Changes to a nanobody modelled against a Desulfovibrio piger protein

The target is a cation transporter dimerization domain-containing protein from Desulfovibrio piger.

Target sequence: IDPEERGDVQEEATPAQTAVAELAWKEVEQAVGREPLLCCAHGYHAYTLPVYGLCISFHCCVRHELSVEEAHQLTVRLEKKLRERLPLLGRILIHLEPPRTESAPLGK

Starting nanobody, numbered sequentially: EVQLVESGGGVVQPGGSLRLSCAASGSAFAEFIVAWYRQAPGKQRELVALIDVYGVEASADSVKGRFTISRVNAKDTVYLQMNSLRPEDTALYYCYMFRTVRGRIEDYWGQGTLVTVSS

All structures and outcomes described here are computed predictions, and none is a laboratory measurement.

The first mutant carries L50Y, in CDR2 of the nanobody. In the starting design, which serves as the baseline, L50 rests against the target's helical residues A19, E22 and L23. The change is predicted to be very harmful. No reliable binding arrangement emerges, perhaps because an aromatic ring is too large to fit between the nanobody and the helix.

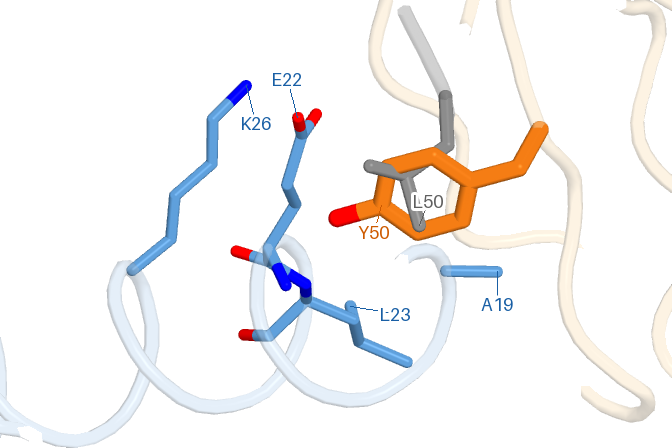
L50Y near target A19, E22, L23 and K26, with the old side chain gray, the new one orange and target residues blue. Only one of the repeated predictions is pictured each time, with dashes for its possible hydrogen bonds; a bond that most other predictions lack is treated as absent in the text.

L50M is next combined with S59N, replacing the same leucine and a CDR2 serine that only grazes target E22. Predicted binding is much weaker. The complex is too uncertain to assign contacts. Flexible, unbranched methionine may fit the helix less well than leucine, but its effect cannot be separated from that of N59.

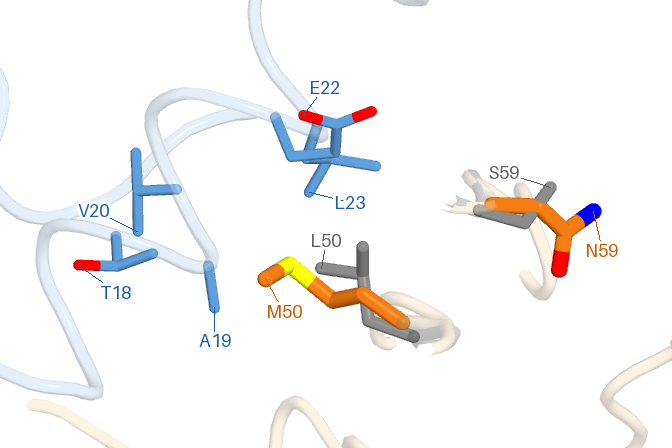
L50M and S59N, overlaid on the earlier pose, near target A19, E22 and L23.

Another mutant pairs I33L with Y96V. I33, in CDR1, touches target L23 and P87, while Y96, in CDR3, lies against target P15 and A16 and hydrogen bonds to the A16 backbone. The predicted effect is strongly negative, and the nanobody has no dependable placement. Valine lacks tyrosine's reach and hydroxyl group, a plausible cause, although the reshaped side chain at 33 may also contribute.

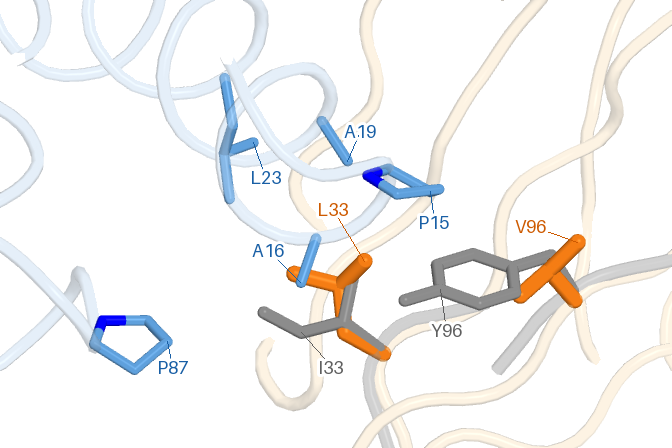
I33L and Y96V, overlaid on the earlier pose, near target P15, A16, L23 and P87.

L50E and E57R together replace the leucine on target A19, E22 and L23 and a CDR2 glutamate at the fringe of target K26. This pair is predicted to weaken binding greatly, leaving no trustworthy structure. Each change could bring like charges together, E50 with target E22 and R57 with target K26, and E50 also puts a carboxylate on a largely nonpolar patch.

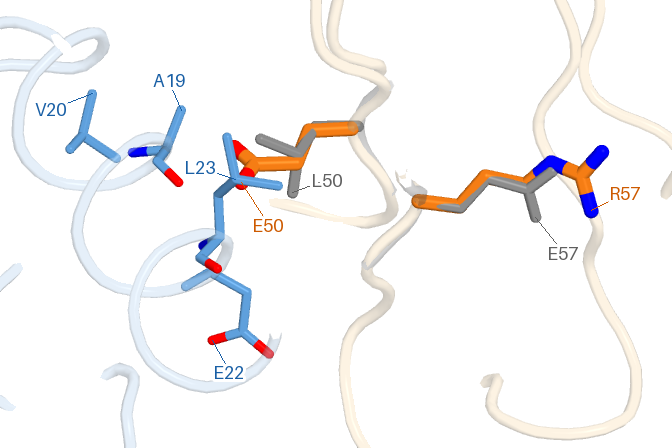
L50E and E57R, overlaid on the earlier pose, near target A19, E22 and L23.

D52L and V56S both fall in CDR2. D52 touches target L23 and sits close to the like charge of target E27, and V56 brushes target L23, K26, E27, Q30 and R85. The modelled interface deteriorates sharply. The way the proteins meet is left unresolved. Leucine may be too bulky at 52, or serine may offer too little nonpolar surface at 56, outweighing any relief from removing the charge.

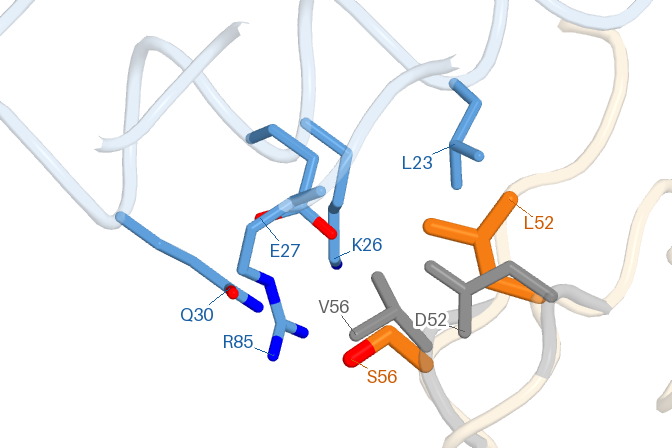
D52L and V56S, overlaid on the earlier pose, near target L23, K26, E27 and R85.

The next mutant has Y54R and F98L. Y54, in CDR2, leans on target R85, and F98, in CDR3, covers target A16, A19 and V20. Together the changes are predicted to be very harmful. With no credible pose, the cause is open: R54 could be repelled by target R85, and leucine may cover the nonpolar patch less fully than a ring. The starting design remains the baseline.

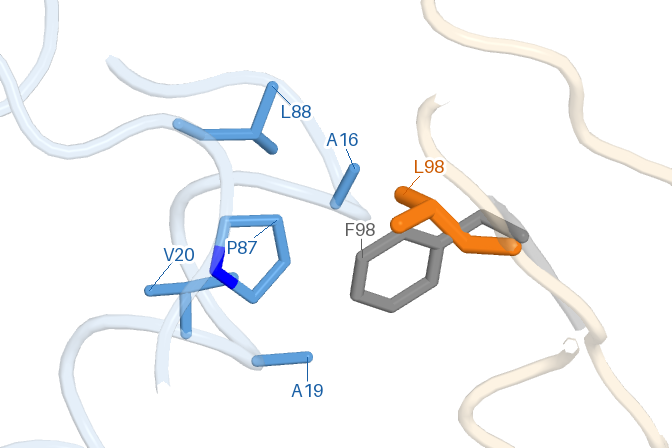
F98L, overlaid on the earlier pose, near target A16, A19 and V20.

L50I, made alone, exchanges the leucine on target A19, E22 and L23 for its isomer. The change is predicted to be helpful and enters the baseline. I50 keeps A19 and L23 but no longer packs against E22, and the nanobody's framework residue L47 gains contact with A19. Branching nearer the backbone may let the nanobody sit more snugly on the helix.

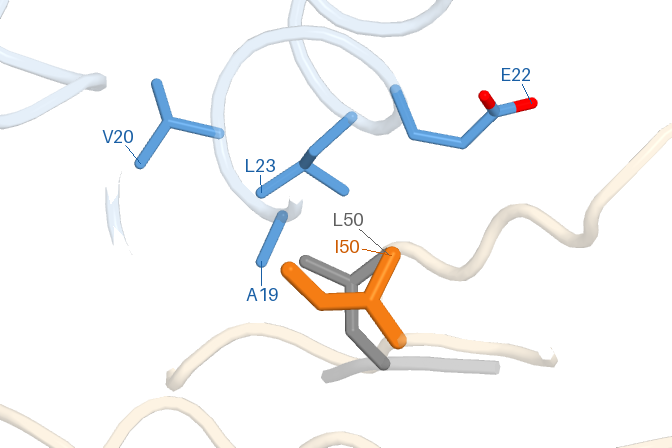
L50I beside target A19, V20, E22 and L23.

On this baseline, I50F is combined with F98Q. I50 contacts target A19 and L23, and F98 contacts target A16, A19 and V20. Predicted binding is far weaker, with no well-defined complex. A ring at 50 may crowd the helix, as suspected for tyrosine, while glutamine at 98 offers a polar amide to a nonpolar surface. Either could be responsible.

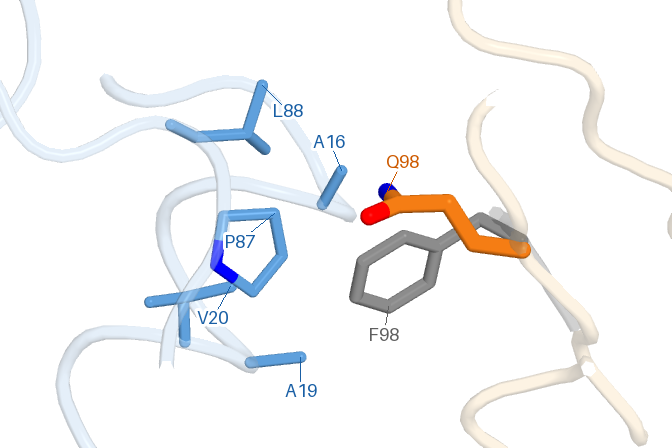
F98Q, overlaid on the earlier pose, near target A16, A19 and V20.

D52S and V56L replace CDR2 residues that both touch target L23 in this baseline, with D52 also near target E27. The modelled interface improves, and both changes are carried forward. S52 retains L23, L56 extends to target K26 and E27, and T100 in CDR3 gains contact with target L88. Removing a negative charge near E27 and lengthening the side chain at 56 are both plausible benefits, though neither is tested alone.

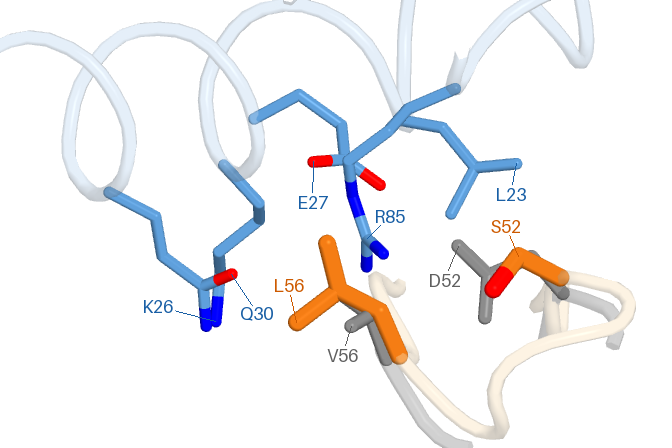
V56L and D52S near target L23, K26, E27, Q30 and R85.

I50Y is then made in the design containing S52 and L56, where I50 touches target A19, E22 and L23. The predicted effect is strongly negative. No convincing bound structure results. Tyrosine has now been the sole change in two backgrounds with the same outcome, supporting the inference that space at position 50 is limited.

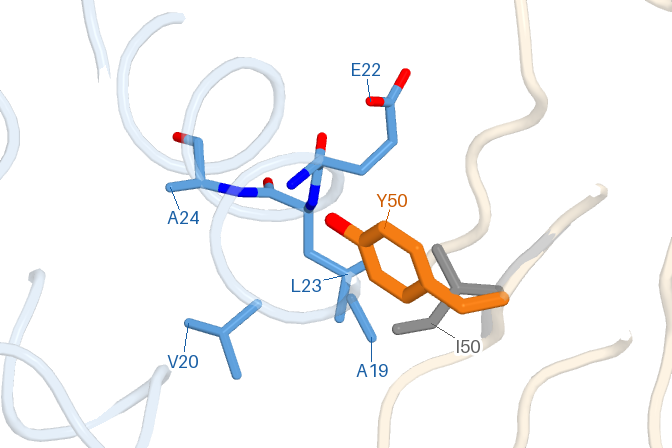
I50Y, overlaid on the earlier pose, near target A19, E22 and L23.

I50L and F98I restore the original leucine over target A19, E22 and L23 and replace the ring over target A16, A19 and V20. The combination is predicted to weaken binding substantially. L50 makes the same contacts as I50, but I98 reaches only A16. Uncovering A19 and V20 probably matters, although the earlier comparison of leucine with isoleucine suggests that the reversal at 50 also has a cost.

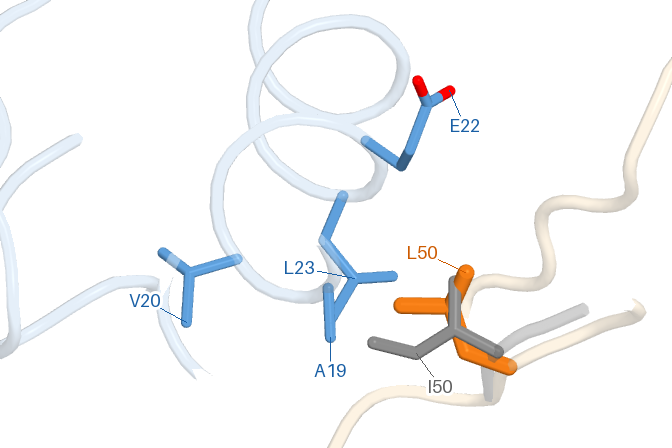
I50L beside target A19, V20, E22 and L23.

I50V is next paired with L56T. I50 lies on target A19, E22 and L23, and L56 on target K26 and E27. Predicted binding is stronger, and this mutant becomes the baseline. V50 keeps all of isoleucine's partners despite being smaller. T56 still packs against K26 and E27 and adds hydrogen bonds to target E27 and R85, while the nanobody's A58 gains contact with L23. Threonine's methyl and hydroxyl groups seem suited to this charged edge, but the gain cannot be assigned to either change alone.

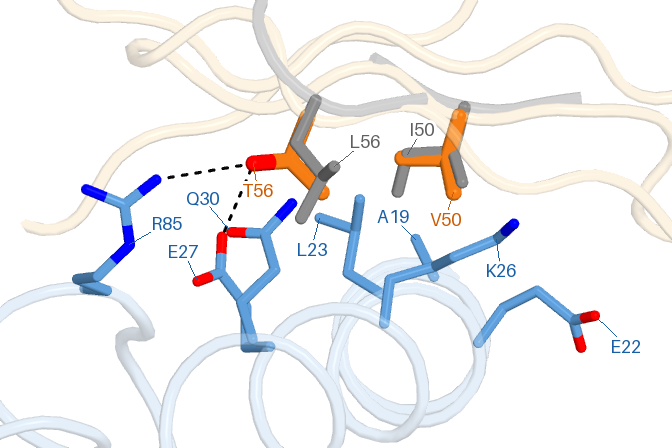
L56T and I50V near target A19, E22, L23, K26, E27 and R85.

T56D alone replaces the threonine that touches target K26 and E27 and hydrogen bonds to E27 and R85. It is predicted to be very harmful. D56 forms a salt bridge with R85 but lies near the negative E27 and loses threonine's packing. The pose also shifts: nanobody I33 trades target P87 for L88, Y54 loses a hydrogen bond to the target's E84 backbone, and T100 leaves L88. Repulsion and lost packing appear to outweigh the salt bridge and the contacts gained elsewhere.

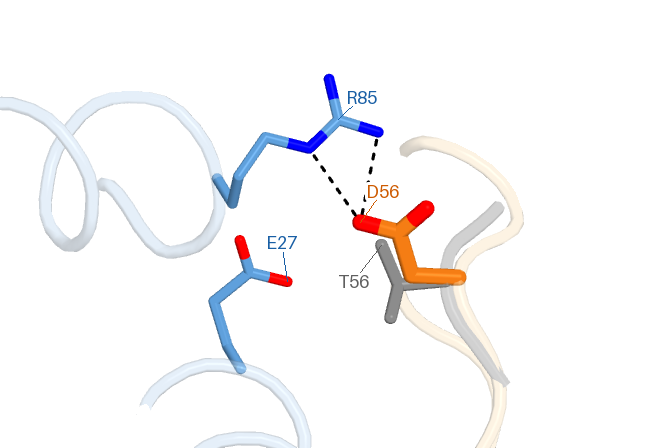
T56D near target E27 and R85, with the old binder overlaid on the new pose.

T56I and S59K alter that same hydrogen-bonding threonine and the serine that skims target E22. The pair is predicted to be harmless, with no clear gain, so the baseline stands. I56 packs only against target K26, K59 hardly reaches E22, and V50 loses its E22 contact. The contacts do not explain why so little changes. Unless K59 compensates, the result suggests that the hydrogen bonds at 56 are dispensable when a compact, branched residue remains.

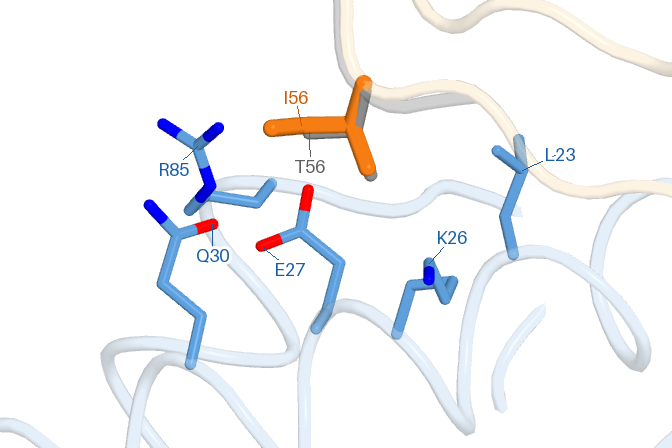
T56I near target L23, K26, E27, Q30 and R85.

A35M and S59N affect residues with only marginal contacts, A35 in CDR1 with target A19 and S59 with target E22. The modelled interface deteriorates markedly. M35 now packs against A19, but F98 loses that residue, V50 loses E22, and Y96 loses its hydrogen bond to the target's A16 backbone. Methionine may wedge into space that its neighbors need. N59 remains peripheral, though a contribution from it is not excluded.

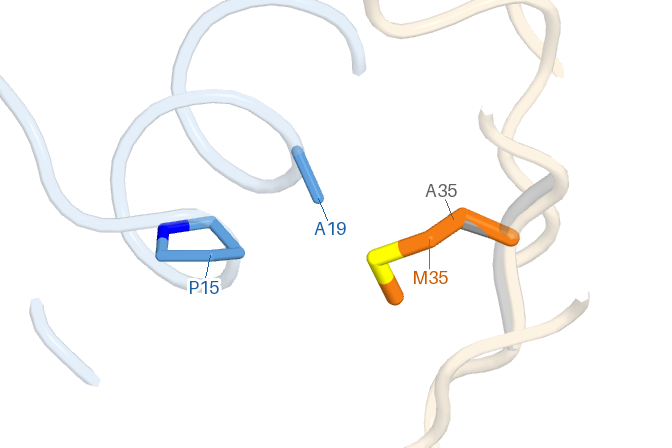
A35M beside target P15 and A19.

T56Y and Y96W enlarge the threonine among target K26, E27 and R85 and the tyrosine on target P15 and A16. Predicted binding is much weaker. Y56 packs only against R85, W96 keeps P15 and A16, and the hydrogen bonds of both old residues disappear. Nanobody E57 gains a salt bridge with target K26, but S52 leaves L23, Y54 loses its bond to the E84 backbone, and I33 again trades P87 for L88. The larger rings may displace the nanobody, with their separate shares unknown.

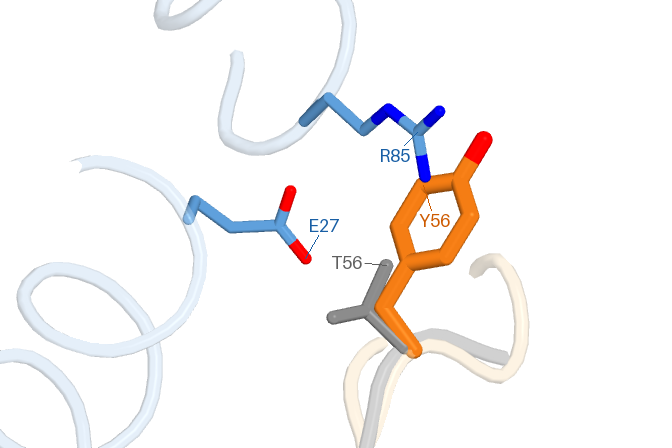
T56Y near target E27 and R85, with the old binder overlaid on the new pose.

The best design overall carries L50V, D52S and V56T. Its interface is modelled with confidence, and its predicted binding is much stronger than that of the starting nanobody.

Final sequence: EVQLVESGGGVVQPGGSLRLSCAASGSAFAEFIVAWYRQAPGKQRELVAVISVYGTEASADSVKGRFTISRVNAKDTVYLQMNSLRPEDTALYYCYMFRTVRGRIEDYWGQGTLVTVSS

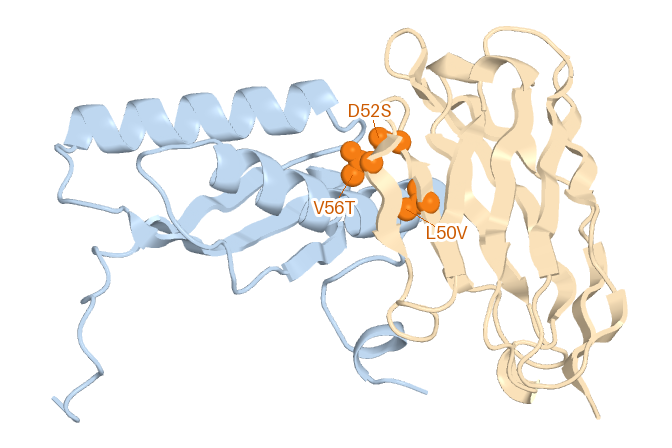
The final complex, with the target pale blue, the nanobody pale orange and side chains that differ from the start as orange spheres.

For this target, the predictions favor close, mostly nonpolar packing along the helix from P15 to L23. Nanobody position 50, over target A19, E22 and L23, does best with valine or isoleucine, both compact and branched near the backbone. F98 covers target A16, A19, V20 and L88, and Y96 packs on P15 and A16 with a backbone hydrogen bond. Both seem worth keeping, although they were replaced only alongside other changes. The unaltered framework residues Y37 and W109 meet target P15, L47 meets T18 and E22, and I33, T100 and I105 reach the target loop at P87 and L88.

Toward target K26, E27 and R85, the predictions favor small, uncharged side chains, with serine at 52 and threonine at 56, beside a Y54 that rests on R85. Isoleucine at 56 also appears tolerated. They most clearly disfavor tyrosine at 50 and aspartate at 56. Paired changes further caution against other large or charged residues at 50, added bulk at 35, a ring at 56, and loss of the aromatic side chain at 96 or 98.